# Nanobody replacements against a HigA family antidote protein

The target is a HigA family addiction module antidote protein from Alphaproteobacteria.

Target sequence: MGQTETYKVEDINDLDLSDIVDGGTLDPVHPGEILKEEFLDPMEITPYRLAKAIHVPPNRINMIINGKRNITMDTAVRLAKFFGTSSDLWIGLQNHYDEDMLDINLDEIVSYEEIQHKNGQH

Starting nanobody, numbered sequentially like the target: QVQLVETGGGLVQAGGSLRLSCATSGFTFDDYVLGWYRQAPGKERELVASIVGGVAINYADSVKGRFTISRDNAKNTISLEMNSLKPDDTAVYYCNIRDLKNYGVQNWGQGTQVTVSS

Structure prediction before any mutation:
Amino acid sequence: MGQTETYKVEDINDLDLSDIVDGGTLDPVHPGEILKEEFLDPMEITPYRLAKAIHVPPNRINMIINGKRNITMDTAVRLAKFFGTSSDLWIGLQNHYDEDMLDINLDEIVSYEEIQHKNGQH
Amino acid sequence: QVQLVETGGGLVQAGGSLRLSCATSGFTFDDYVLGWYRQAPGKERELVASIVGGVAINYADSVKGRFTISRDNAKNTISLEMNSLKPDDTAVYYCNIRDLKNYGVQNWGQGTQVTVSS
Repeated sequence: MGQTETYKVEDINDLDLSDIVDGGTLDPVHPGEILKEEFLDPMEITPYRLAKAIHVPPNRINMIINGKRNITMDTAVRLAKFFGTSSDLWIGLQNHYDEDMLDINLDEIVSYEEIQHKNGQH
Repeated sequence: QVQLVETGGGLVQAGGSLRLSCATSGFTFDDYVLGWYRQAPGKERELVASIVGGVAINYADSVKGRFTISRDNAKNTISLEMNSLKPDDTAVYYCNIRDLKNYGVQNWGQGTQVTVSS
């Protein structure tokens, strides 16, 4: 849980949500931020102790929470076992982050439907 | 899509206890932050307690040691056991589910009134 937004959720009419709702650009959320804020901080577990508990290299969790390392399937399964979540949570968070970080010009890709329209009648 | 219905509110004397229950529309809780919030008249809605993964539990300082959040996946319920109630605990209590996989999108119940008299 972040320190502000979830604790201070109000009716949208009573809150200045322009930086959240009105097309505001939030920095992509690395899955390590979720791991730190929603799990480690409330449980008072250090990254080092988590790494030892799930049998990964000592610095891996610290790198993940600092956004320096992605969560692989192997790590996701270990986190899921330890925290009682699905592994799909961790992989899904990583996939959302990876998608948010993509810099692809999709306009240069012609959809199959558009190809069919160009080759046929409208 | 997700429906949340709170029950268990009411009038109780200071020092008393209440148990709030939140019935959900039925799905696995494992990847959600489940929580109770409250809002007193003229105040902002505030987090009371939350639980994620069944082990990561967070309480507001004002309720630590007095309130206990729990979940029951088999019954699709989220509970808040409130002990040693104080007049300052008077508020409408809301059940909340936050979907971690969907940018933290929240679903709210309609609320249940808790009134603590002296």

All structures and binding changes here come from computer prediction, not laboratory measurement.

## Contacts across the three loops

Step 1. Binder D31 hydrogen-bonds to target S86 and touches L89, A56 rests on target F39 and M43, and Y103 grazes target H96 and D100. What follows from D31N, A56V and Y103N together?

Prediction: The variant underperforms the starting design in silico. It has no reliable placement, and no single replacement can be blamed.

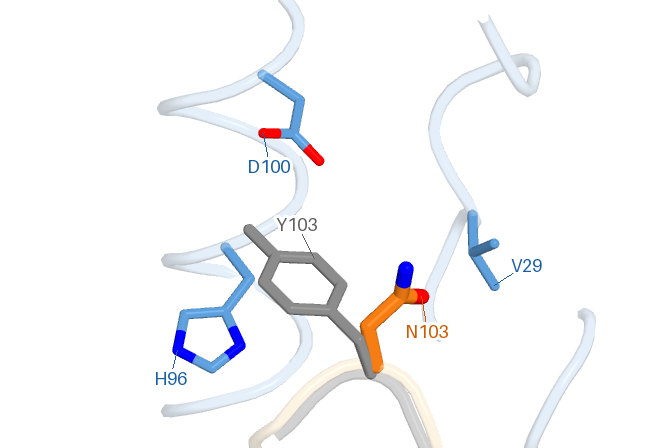
Y103N laid onto the earlier pose near target V29, H96 and D100, with the old side chain gray, the new orange and the target blue. Here and below, any dashes link polar atoms that lie close in one sampled model; the text goes by what most predictions agree on, which may be fewer bonds.

Step 2. What does G53F do in CDR2, where the glycine skims target F83, G84 and T85?

Prediction: It is expected to reduce affinity. The modelled arrangement becomes uncertain, perhaps because a ring cannot fit so near the target backbone.

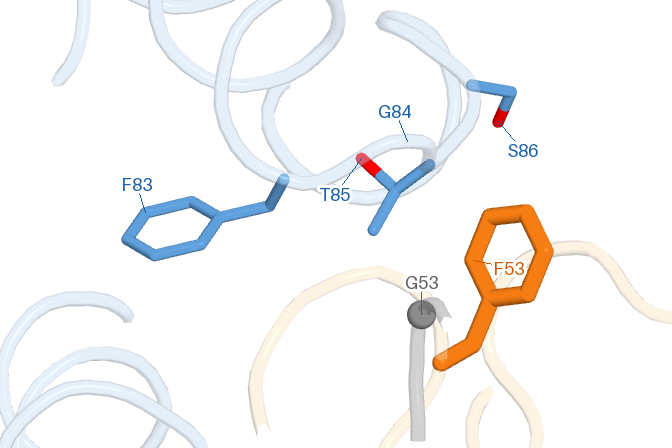
G53F laid onto the earlier pose beside target F83, G84, T85 and S86.

Step 3. In CDR3, K101 forms a salt bridge with target D88, touches L89 and hydrogen-bonds through its backbone to H96. How does K101I compare?

Prediction: It is superior by the score and becomes the current lead. In a shifted pose, I101 lies against target L89, G92, L93 and H96, while binder Y103 reaches target V29. Covering this largely nonpolar helix face probably outweighs the lost salt bridge.

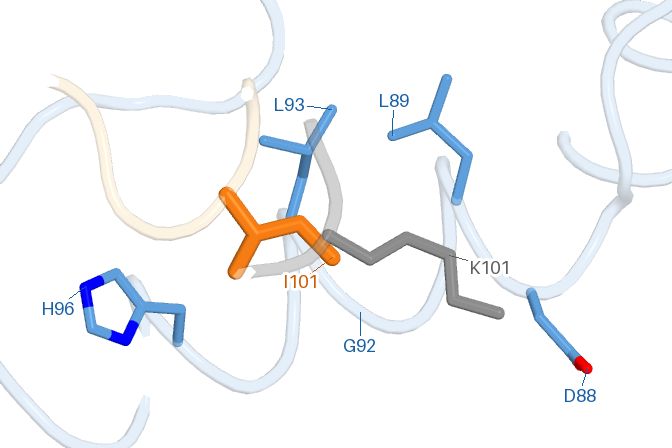
K101I with target D88, L89, G92, L93 and H96.

Step 4. Binder F29 has no lasting contact, V33 brushes target E38, and N58 brushes target P42. What comes of F29L, V33R and N58K?

Prediction: The set is predicted to be beneficial and becomes the current lead. The pose moves: R33 pairs with target E38, K58 rests on P42, and L29 remains unengaged. Binder R98 loses its own E38 bridge, and Y103 leaves target V29. Arginine may serve E38 better from position 33, but no replacement is isolated.

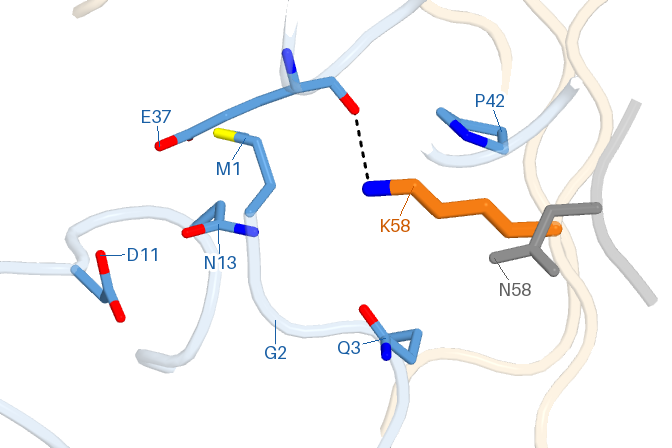
N58K with surrounding target residues, including E37 and P42.

Step 5. Binder D31 bonds to target S86, G53 grazes target F83, and Q106 has no stable partner. How do D31G, G53R and Q106M fare?

Prediction: They are predicted to be severely damaging. No dependable complex emerges. Lost hydrogen bonds or crowding at position 53 could each contribute.

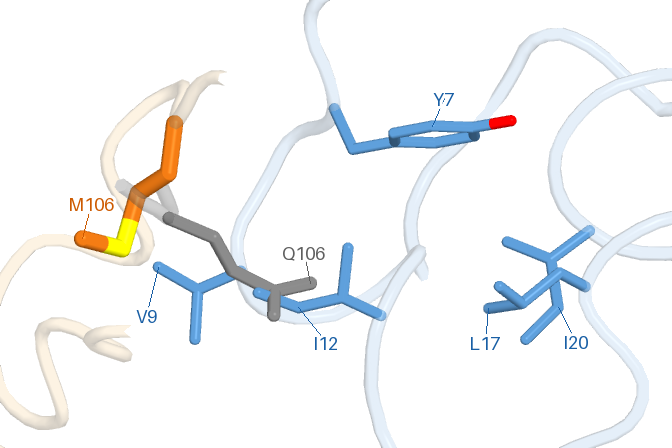
Q106M near target Y7, V9, I12, L17 and I20.

## The S86 patch and the surface around F39

Step 6. Binder D31 hydrogen-bonds to target S86 twice over, including to its backbone. What happens with D31N alone?

Prediction: It is far inferior to the current lead by the score. The binder shifts, and N31 merely touches target L89. The neutral amide apparently cannot hold S86, and here nothing compensates.

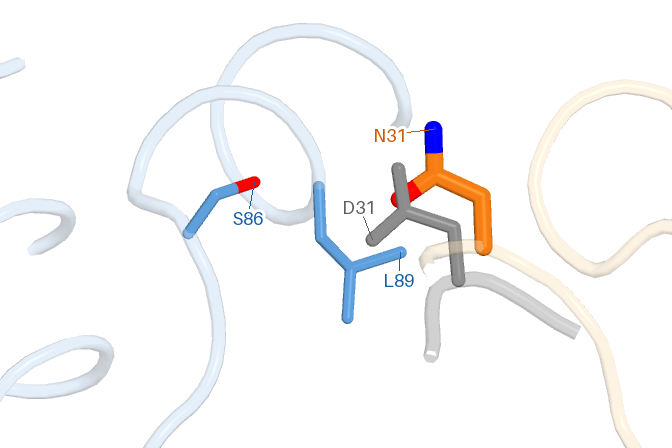
D31N near target S86 and L89, with the old binder laid onto the new pose.

Step 7. What if D31L puts a nonpolar side chain at that same S86 contact?

Prediction: It is predicted to be deleterious. L31 leans on target D88 and L89 in an altered pose. Leucine's side chain cannot hydrogen-bond, and its packing seems insufficient compensation.

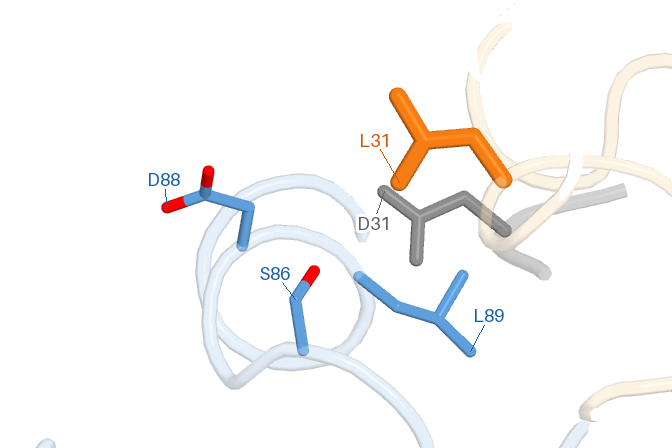
D31L near target S86, D88 and L89, with the old binder laid onto the new pose.

Step 8. Binder I57 only just reaches target P42. What is the effect of I57L?

Prediction: It underperforms in silico. As the pose adjusts, L57 meets target M43 and binder G54 gains a backbone bond with target F83, but binder A56 loses M43. The exchange may disturb CDR2's fit, though the contacts give no clear explanation.

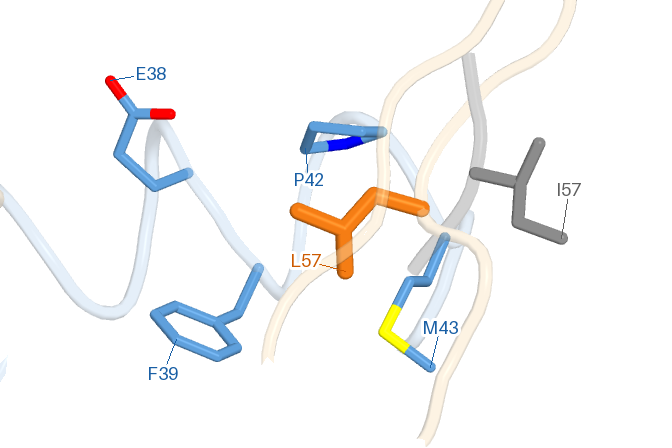
I57L with target E38, F39, P42 and M43.

Step 9. Binder L100 nestles among target I34, E38 and L89. What does L100W bring?

Prediction: It is expected to reduce affinity sharply. The nanobody cannot be placed with confidence, suggesting that tryptophan overfills the site.

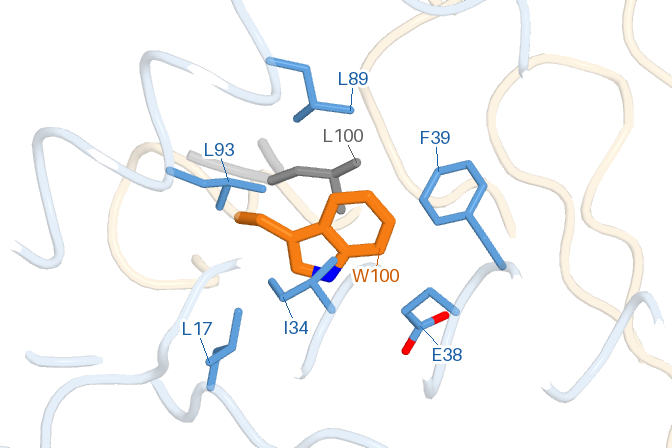
L100W amid target I34, E38, F39, L89 and L93.

Step 10. How does D31H compare with the aspartate bonded to target S86?

Prediction: It is inferior by the score. In a shifted pose, H31 keeps a hydrogen bond to S86 and touches D88 and L89. It lacks the bond to the S86 backbone, which may be the more valuable one.

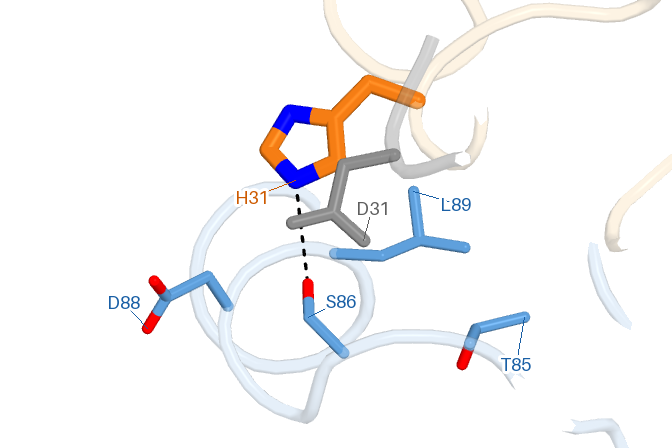
D31H with target T85, S86, D88 and L89.

## CDR3 and the helix from L89 to H96

Step 11. Binder K58 touches target P42, I101 covers target L89, G92, L93 and H96, and Y103 contacts target I34. What results from K58N, I101Y and Y103T?

Prediction: The combination is predicted to be strongly deleterious. N58 still touches P42, Y101 gains a backbone bond to H96 but leaves L89, and T103 only grazes target V29. The shifted binder gains a contact between its V52 and target E38, but loses its hold on target M43 and the S86 backbone. These scattered losses probably add up.

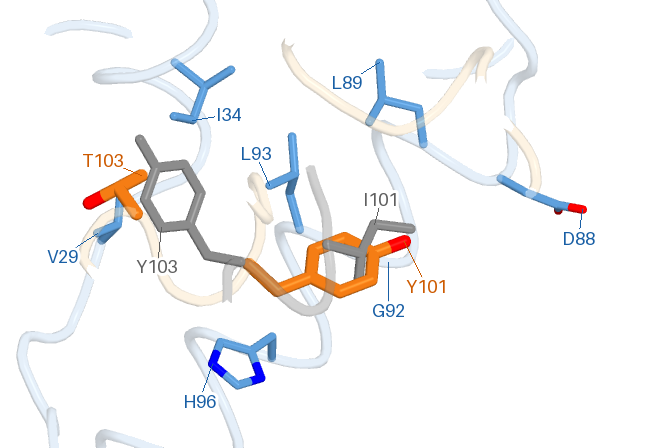
I101Y and Y103T with target V29, I34, L89, G92, L93 and H96.

Step 12. Binder K58 meets target P42, L100 sits among target I34, E38 and L89, and N102 skims target H96. What about K58V, L100R and N102T?

Prediction: They underperform greatly in silico. No trustworthy pose is found. A long, charged residue in leucine's mostly nonpolar site is a plausible but unisolated cause.

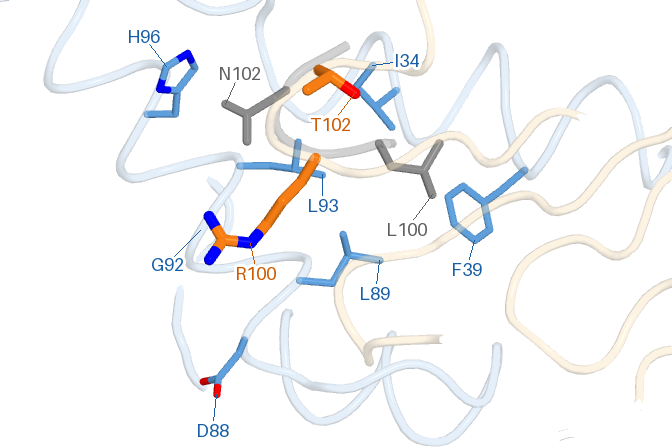
L100R and N102T near target I34, F39, L89 and H96.

Step 13. Binder I101 spans target L89, G92, L93 and H96. How does I101M perform?

Prediction: It is expected to reduce affinity greatly. The pose changes, and M101 keeps L89 and G92 but loses L93, holding H96 only through a backbone bond. Shape seems to matter as well as hydrophobicity, with branched isoleucine fitting better than flexible methionine.

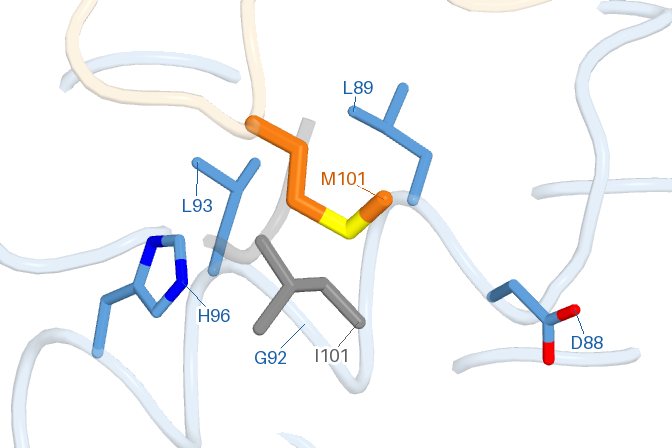
I101M with target D88, L89, G92, L93 and H96.

## CDR1 and CDR2 beside E38 and S86

Step 14. Binder D30 grazes target G84 and T85, D31 bonds to target S86, and V52 rests on target F39. What do D30N, D31N and V52S do together?

Prediction: They are predicted to be neutral, and the current lead stays. After a shift, N31 touches target L89, N30 brushes it, and S52 hydrogen-bonds to target E38. Binder V55 trades target M43 for F39, and N102 meets target H96. These contacts may offset the cost of D31N seen in step 6.

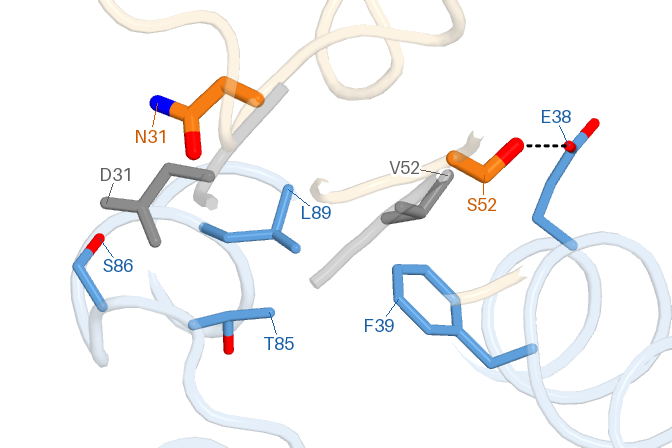
D31N and V52S with target E38, F39, T85, S86 and L89.

Step 15. What does V52W do where the valine meets target F39?

Prediction: It is far inferior by the score. The model settles on no convincing complex, probably because this spot has no room for tryptophan.

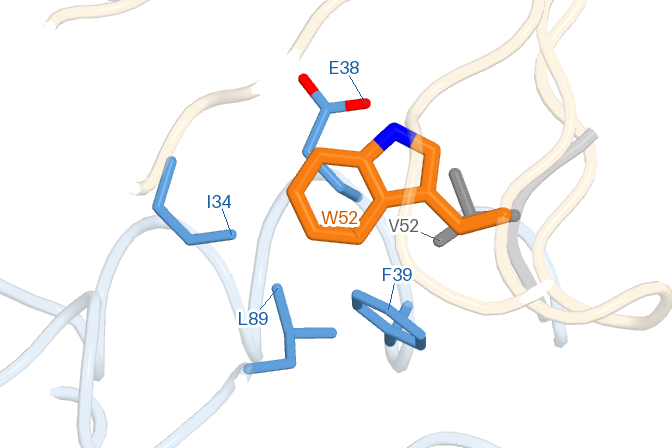
V52W near target I34, E38, F39 and L89.

Step 16. Binder D31 bonds to target S86, V52 contacts target F39, and R98 grazes target L17. How do D31N, V52A and R98K compare?

Prediction: They are predicted to be advantageous and give the new current lead. N31 only brushes target D88 and L89, A52 keeps F39, and K98 has no lasting contact. With the pose shifted, binder D30 takes over the S86 backbone bond and touches T85, while R33 adds a bond to the target E38 backbone. A smaller residue 52 may allow this reseating, although its part is not isolated.

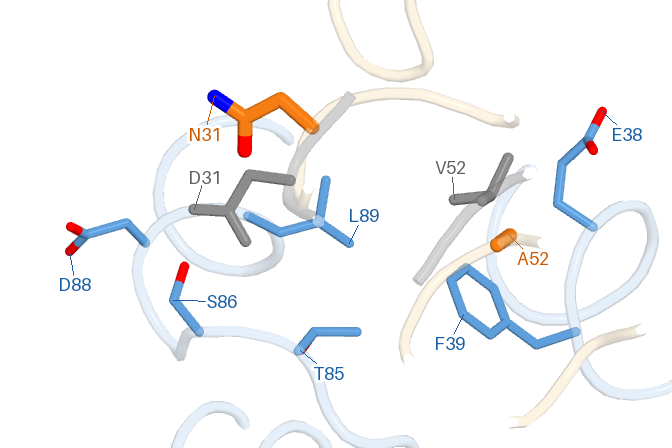
D31N and V52A with target E38, F39, T85, S86, D88 and L89.

Step 17. Binder N31 skims target D88 and L89, R33 bonds to target E38, and V55 lies against target M43 and F83. What follows from N31D, R33I and V55A?

Prediction: The set is predicted to be highly damaging. In the shifted pose, D31 regains S86, I33 merely touches E38, and A55 scarcely reaches M43 or F83. Binder K58 picks up an E38 salt bridge, but D30 loses target T85 and S86, and framework R71 loses its bond to target G84. The combined losses likely outweigh the gains.

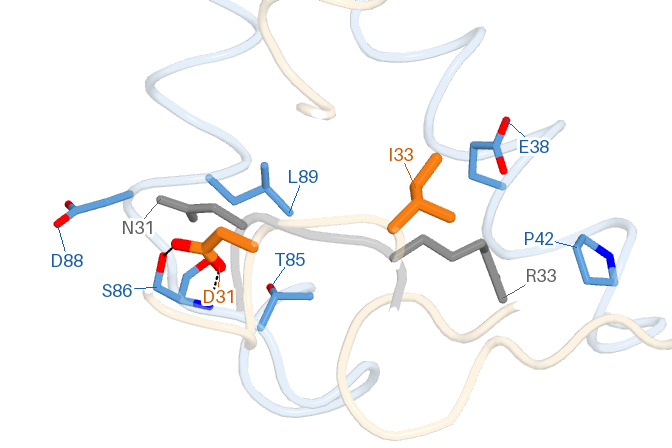
N31D and R33I with target E38, P42, T85, S86, D88 and L89.

## What this target wants from a binder

The best design comes from step 16 and is far superior to the start by the score, with a confidently predicted interface. It carries F29L, D31N, V33R, V52A, N58K, R98K and K101I.

Final sequence: QVQLVETGGGLVQAGGSLRLSCATSGFTLDNYRLGWYRQAPGKERELVASIAGGVAIKYADSVKGRFTISRDNAKNTISLEMNSLKPDDTAVYYCNIKDLINYGVQNWGQGTQVTVSS

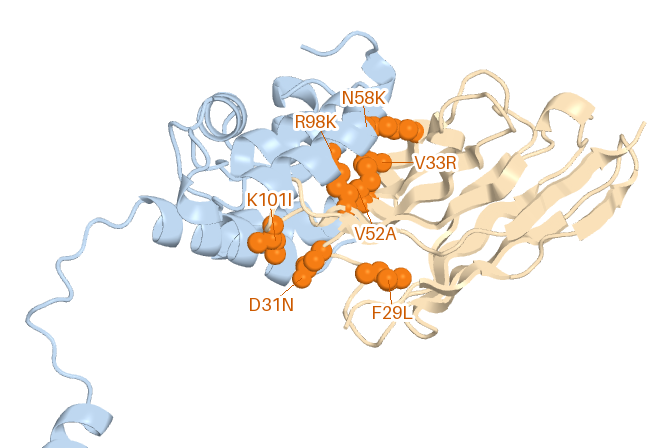
The whole final complex, with the target pale blue, the binder pale orange and side chains that differ from the start as orange spheres.

The predictions favor branched, nonpolar residues in CDR3: L100 against target I34, E38, F39 and L89, and I101 along target L89, G92, L93 and H96. Binder Y103 adds packing and hydrogen bonds to target E37 and E38. In CDR1 they favor R33 paired with target E38 and an aspartate bonded to the S86 backbone, from position 31 or, in the best design, 30.

In CDR2 they favor compact residues, with A52, V55 and A56 covering target F39, M43 and F83, and K58 resting on target P42. The backbone of binder G54 bonds to target F83 and G84, supported by framework R71.

The predictions argue against large rings at binder positions 52, 53 and 100, methionine at 101, leucine at 57, and giving up the S86 bonds without compensating contacts.